Biochemist: Which surface does this minibinder cover on its target, a YopX domain-containing protein from Flavobacteriales?

The target sequence is MKNTYKRMPEQIRIDYEDLTETKKVNIYTGGLYMDYKGEPFTGFAVGTDYASGKREVTWEQQYVKGEGIGWSIDYYNNGMIKNESLDIGATNVYFVEYDEEGNSLGDNFFAEDLLEELCEIIGEDPKNAKPLELN

The starting binder is SYRLKHMPENLEEFEAAVEEAVRDGDRHMLAIISAAFLQYLRKNKGIKLDEVKDKYPKPVQDRADEMDAEEFGEALIEMFRAILEEFKGR

Folding the sequences together gives this model.
Amino acid sequence: MKNTYKRMPEQIRIDYEDLTETKKVNIYTGGLYMDYKGEPFTGFAVGTDYASGKREVTWEQQYVKGEGIGWSIDYYNNGMIKNESLDIGATNVYFVEYDEEGNSLGDNFFAEDLLEELCEIIGEDPKNAKPLELN
Amino acid sequence: SYRLKHMPENLEEFEAAVEEAVRDGDRHMLAIISAAFLQYLRKNKGIKLDEVKDKYPKPVQDRADEMDAEEFGEALIEMFRAILEEFKGR
């Protein structure tokens, strides 16, 4: 897929299967810390599914210094974005859903007071916490 | 990716989820169940993390990297029970 990643597209995308699991877990977030090439991973892990008879990206999860934090994206099997969330730990800060045609079905803030802190951690602009124009 | 199949709704269901993850040797799932329990406390009992953090979850977190799945599962069940006992009636 040519540069189809919409959220923070400058960050590296690595198949989740190519990351290395550590022993370290976070019982507050449910996270498993991940390494890449011997260092704590920063970037997006990409998950795929072969159930449709071909390899499809079905999810992305942002990592910073080994911990899953920031953007979490789910995809429809047709490759369109299904939903996106900004998370810090178990706390959902922002969420947006789309239909299969890329139309926004709505968005919401669930912990807006944490948005600036989360964006500083992950290097995101808080103004990007809004629906994408996908169609 | 890695998710609970069914969100537990009471202590018995949380304990069953822990026991399944222990049988699978799945420390990552144990961490996920722990996080779900903390959300359950907040959403269903009105118990915020700051009310319990240093007394119950922190000791478990401090040792989590050293525990195998069986030890970790036992620690989580003890934690769940202790928190719910302290805050019973809420």

Structural biologist: Mainly the target's loop from Lys23 to Tyr33, plus nearby Ala90. The binder's second and third helices hydrogen-bond to the loop's backbone and surround its Val25, Ile27 and Tyr28. Every structure and outcome here comes from prediction, not measurement.

Biochemist: Take A64V/D65L. In the binder's third helix, Ala64 grazes the target's Val25 and Asp65 rests against its Lys24.

Structural biologist: Predicted affinity falls sharply, and no reliable complex emerges. Losing an acid beside a lysine may matter, but this mutant cannot separate the two changes.

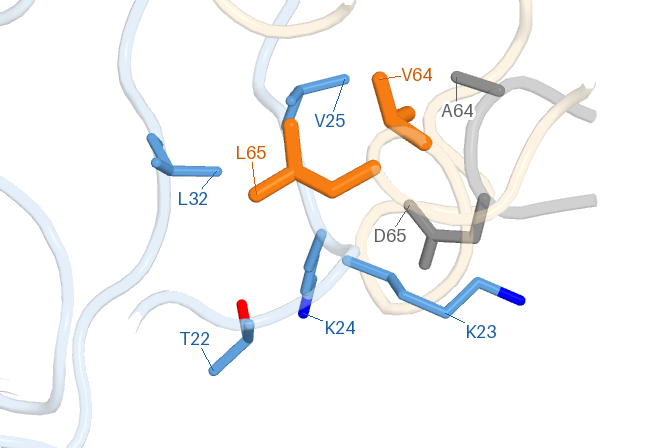
A64V/D65L laid onto the earlier pose near target Lys24 and Val25, with old side chains gray, new ones orange and target residues blue. Here and below, any dashes link polar atoms that lie close in one sampled model; the discussion ignores those that don't recur across predictions.

Biochemist: And D65L alone, at that Lys24 contact?

Structural biologist: It is expected to hurt badly, again leaving the pose uncertain. Leucine alone does that much damage, perhaps because the target's lysine favors a polar, negative neighbor.

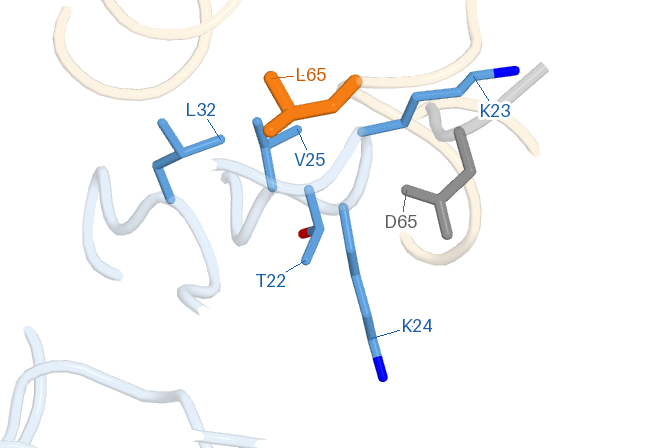
D65L laid onto the earlier pose near target Lys24 and Val25.

Biochemist: What about Q39M? Gln39, in the second helix, touches the target's Ala90 and hydrogen-bonds to its backbone.

Structural biologist: Predicted affinity hardly moves, so the starting design stays. Methionine leans on the target's Thr91 instead, possibly offsetting the lost bond.

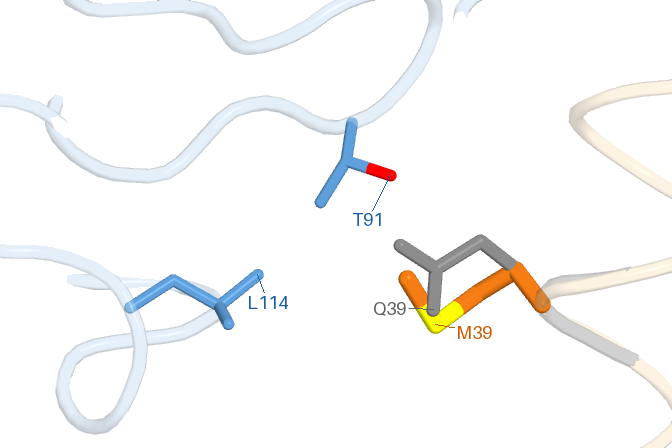
Q39M with target Thr91 and Leu114.

Biochemist: How does L49Y fare? Leu49 sits in a binder loop against the target's Tyr28.

Structural biologist: That is expected to help, and it becomes the running best. Tyrosine keeps Tyr28 and reaches the target's Ile88, so its longer side chain seems to bridge two patches. The binder's Arg42 also meets target Thr91, and its Lys53 backbone bonds to Tyr28.

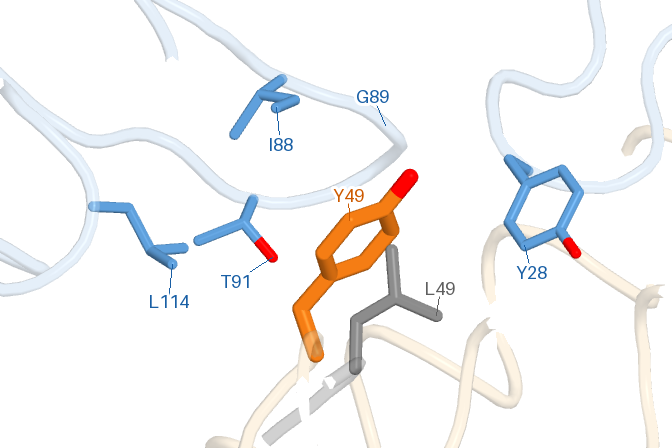
L49Y with target Tyr28, Ile88 and Thr91.

Biochemist: Then I32V/P57A? Ile32 in the second helix lies on the target's Gly30, and Pro57 in the third on its Tyr28.

Structural biologist: Predicted affinity rises, and both mutations are carried forward. The smaller residues keep the same partners, so the contacts don't explain the gain, and this mutant doesn't show which is responsible.

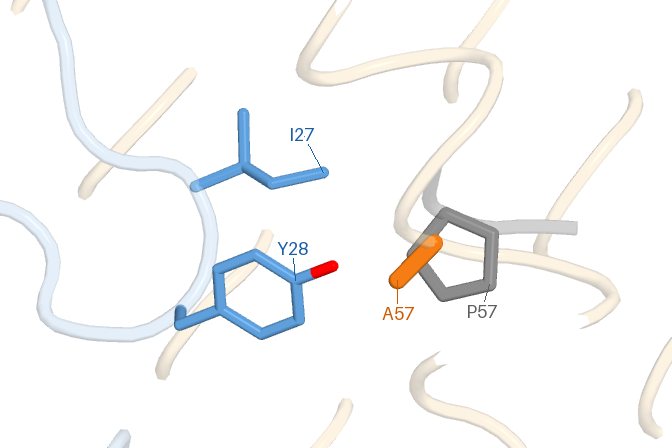
P57A with target Ile27 and Tyr28.

Biochemist: What of V60I, where the third helix presses on the target's Ile27?

Structural biologist: It is expected to hurt, so valine stays. Isoleucine still touches Ile27, and the binder's Lys48 gains a salt bridge to target Asp113, but its Lys53 loses the bond to Tyr28. The extra carbon may crowd a snug site.

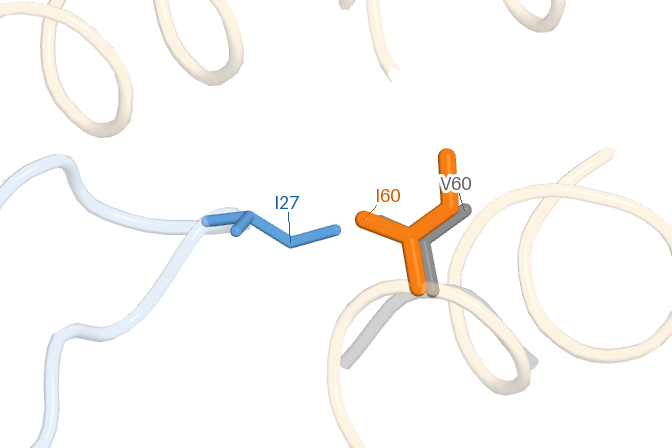
V60I with target Ile27.

Biochemist: Consider Q39R/R42H, both in the second helix. Gln39 now only brushes the target's Ala90. Arg42 touches target Thr91 and Ala111, bonds to the Phe110 backbone and pairs with Asp113.

Structural biologist: Up goes the predicted affinity, making this the running best. Arg39 settles against Ala90, while His42 keeps Thr91 and the backbone bond and adds contact with Phe110. The binder's Lys48 takes over Ala111 and the Asp113 salt bridge, and also touches Thr91. Near target Glu117, a repulsion from binder Asp50 disappears, though so does a salt bridge from binder Lys53. The compact histidine may make room for Lys48, but the credit belongs to the pair.

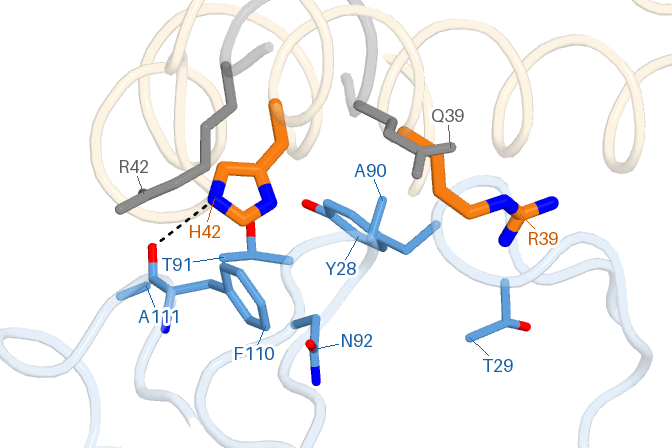
Q39R/R42H with target Ala90, Thr91, Phe110 and Ala111.

Biochemist: How about V32L/R39V, at the contacts with target Gly30 and Ala90?

Structural biologist: Predicted affinity falls a long way, and neither is kept. Leu32 still meets Gly30, but Val39 only skims the target's Thr91, and the binder's His42 loses Thr91 and Phe110. Valine may be too short to support that edge, though leucine could share the blame.

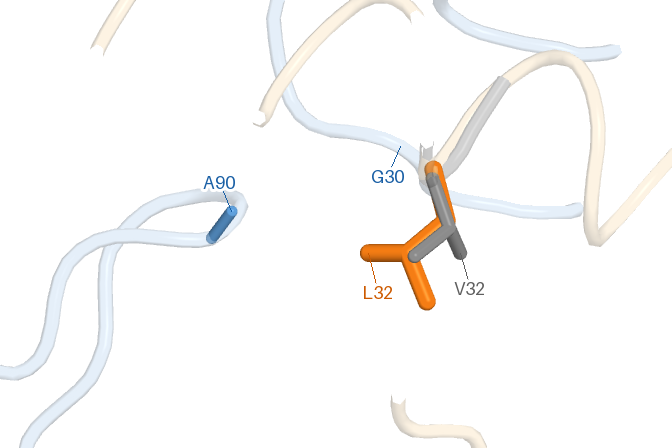
V32L with target Gly30 and Ala90.

Biochemist: And R39L/F72Y? Arg39 lies on the target's Ala90, and Phe72, in the fourth helix, covers its Val25 and Ile27.

Structural biologist: The pair is expected to hurt a great deal. Leu39 scarcely reaches Ala90, while Tyr72 keeps both partners but brings a hydroxyl to a greasy patch. Either could be the cause.

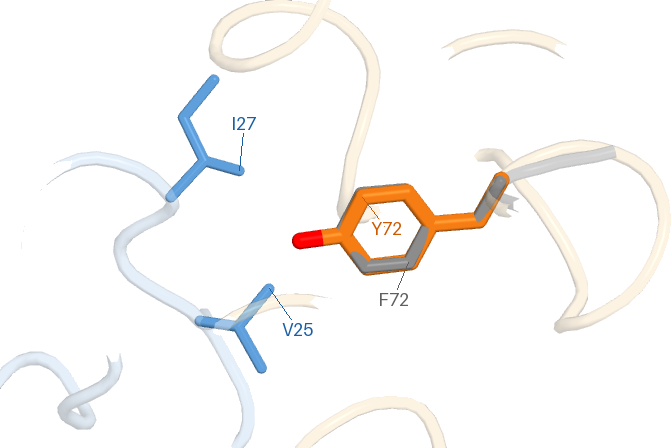
F72Y with target Val25 and Ile27.

Biochemist: What happens with A35W/Q61L? Ala35, in the second helix, touches target Thr29 and bonds backbone to backbone with Ile27. Gln61, in the third, bonds to the target backbone at Val25 and Ile27 and contacts Ile27 and Tyr28.

Structural biologist: A steep fall in predicted affinity, with no trustworthy pose. Tryptophan probably cannot fit where the backbones approach so closely, and leucine cannot make glutamine's side-chain bonds. Their separate effects are unresolved.

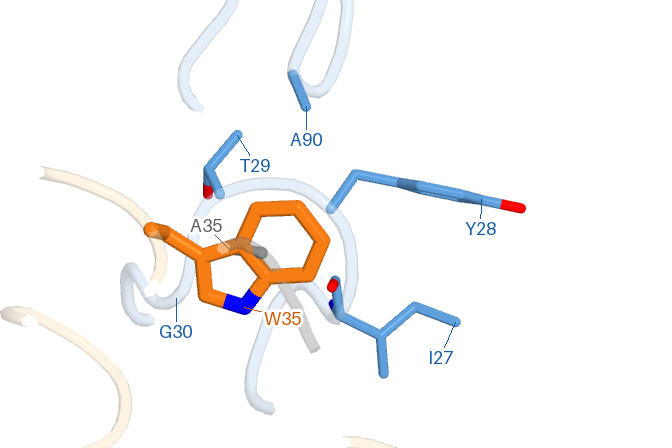
A35W with target Ile27, Tyr28 and Thr29.

Biochemist: Suppose A57P restores proline where alanine touches the target's Tyr28.

Structural biologist: Predicted affinity falls, so alanine stays and likely contributed to the earlier gain. Proline still meets Tyr28, and the binder's Lys53 regains its bond there, but its His42 and Lys48 lose target Thr91, and Lys48 loses Leu114 too. The rigid ring may alter how the preceding binder loop sits.

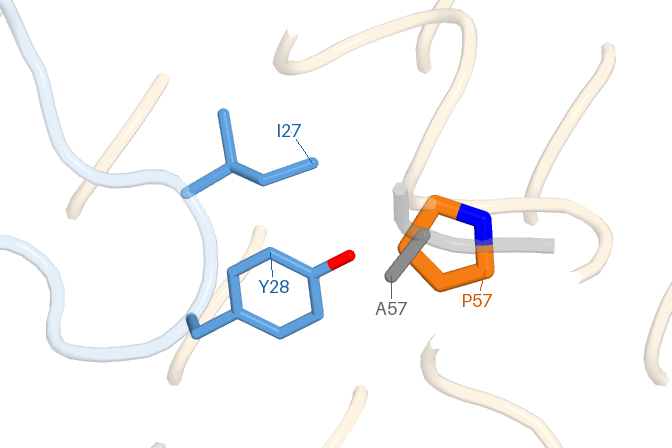
A57P with target Ile27 and Tyr28.

Biochemist: What does Q61E do to the glutamine's hold on target Val25, Ile27 and Tyr28?

Structural biologist: It is expected to hurt severely. Glutamate retains Ile27 but loses the Val25 bond and the Tyr28 contact. The binder shifts, and its His42 leaves target Thr91 and Phe110. An amide both donates and accepts hydrogen bonds, whereas a carboxylate only accepts, which probably explains the loss despite the similar shape.

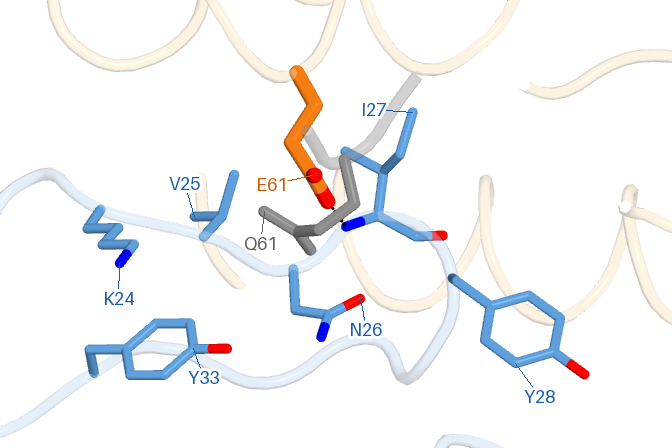
Q61E with target Val25, Ile27 and Tyr28.

Biochemist: And S34F? Ser34, in the second helix, touches the target's Ile27 and bonds to its backbone.

Structural biologist: Predicted affinity drops heavily. Phenylalanine touches Ile27 without the bond, and the binder moves. Its Ala35 loses target Ile27 and Thr29, and its His28 loses the bond to Gly30. New polar contacts elsewhere don't compensate. The ring seems to wedge the helix off the loop.

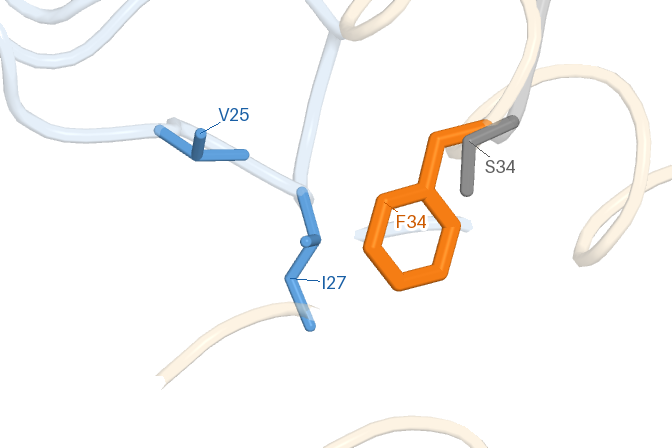
S34F with target Val25 and Ile27.

Biochemist: How does Q61F fare, replacing the glutamine bonded to target Val25 and Ile27?

Structural biologist: This is expected to hurt greatly, and no dependable pose is found. As with leucine and glutamate, the amide is gone, which suggests that the target's backbone needs that particular partner.

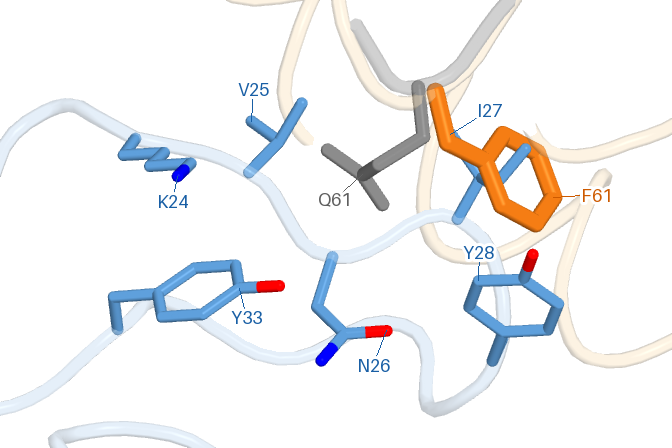
Q61F laid onto the earlier pose near target Val25, Ile27 and Tyr28.

Biochemist: What about Y49F? Tyr49 now touches the target's Tyr28, Ile88 and Gly89, and its own backbone bonds to Thr91.

Structural biologist: Predicted affinity falls steeply. Phenylalanine keeps only Tyr28, while the binder's His42 and Lys48 lose Thr91. The hydroxyl apparently helps seat this loop, though the contacts don't show how, since the lost bond comes from the backbone.

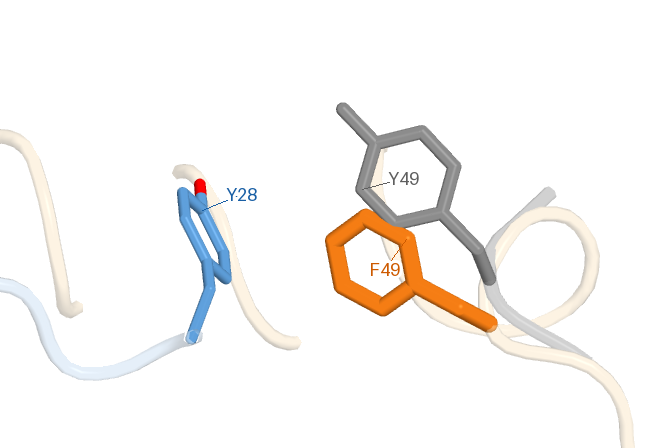
Y49F with target Tyr28.

Biochemist: And Y49M/K53I? Besides that tyrosine's contacts, there is Lys53 in the same loop, just grazing the target's Tyr28.

Structural biologist: Together they are expected to hurt badly. Met49 retains only Tyr28, and Ile53 still barely reaches it. The pose changes, pulling the binder's Arg39 and His42 off target Ala90, Thr91 and Phe110. Losing tyrosine is a plausible cause, given Y49F, but K53I isn't isolated.

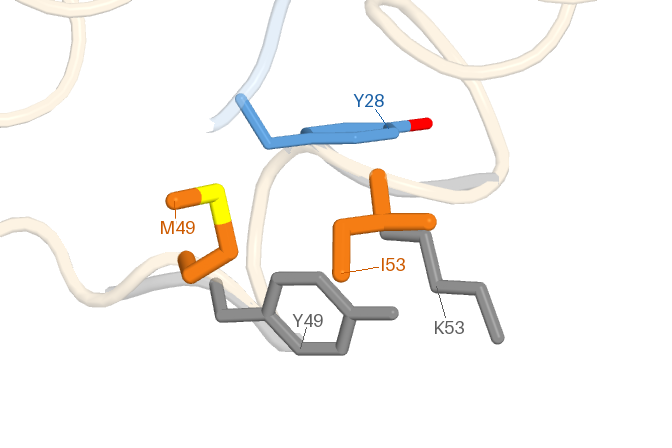
Y49M/K53I with target Tyr28.

Biochemist: Which design comes out best overall?

Structural biologist: The one carrying I32V/Q39R/R42H/L49Y/P57A. Its modelled interface is confident, and its predicted affinity is far above the starting design's.

Its sequence is SYRLKHMPENLEEFEAAVEEAVRDGDRHMLAVISAAFLRYLHKNKGIKYDEVKDKYAKPVQDRADEMDAEEFGEALIEMFRAILEEFKGR

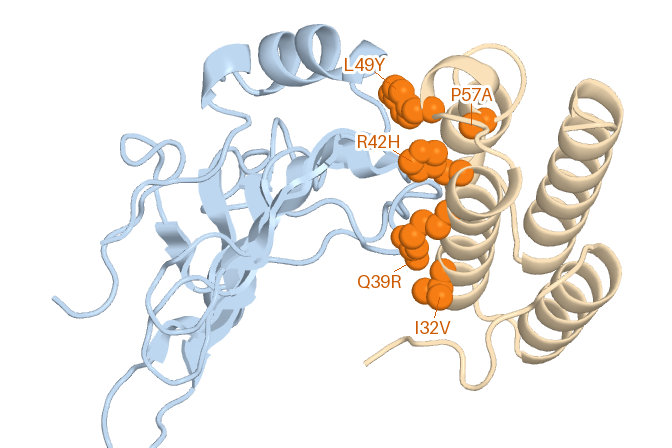
The final complex, with the target pale blue, the binder pale orange and side chains that differ from the start as orange spheres.

Biochemist: So what does this target want from a binder?

Structural biologist: The predictions favor close, polar partners for its exposed loop backbone: the binder's small Ser34 and Ala35, and the amide of Gln61. Around the target's Val25, Ile27 and Tyr28, they favor modest nonpolar side chains at binder Ala57 and Val60, alongside Phe72, with Asp65 facing target Lys24.

They also favor extending onto the target's Ile88 to Thr91 and Phe110 to Leu114, through binder Tyr49 and the Arg39 and His42 pair, with Lys48 meeting target Asp113. They disfavor bulk at binder positions 34 and 60, proline at 57, leucine at 65, and the tested replacements for Gln61 and Tyr49. Tryptophan at 35 and valine or leucine at 39 look risky too, although those appear only in double mutants.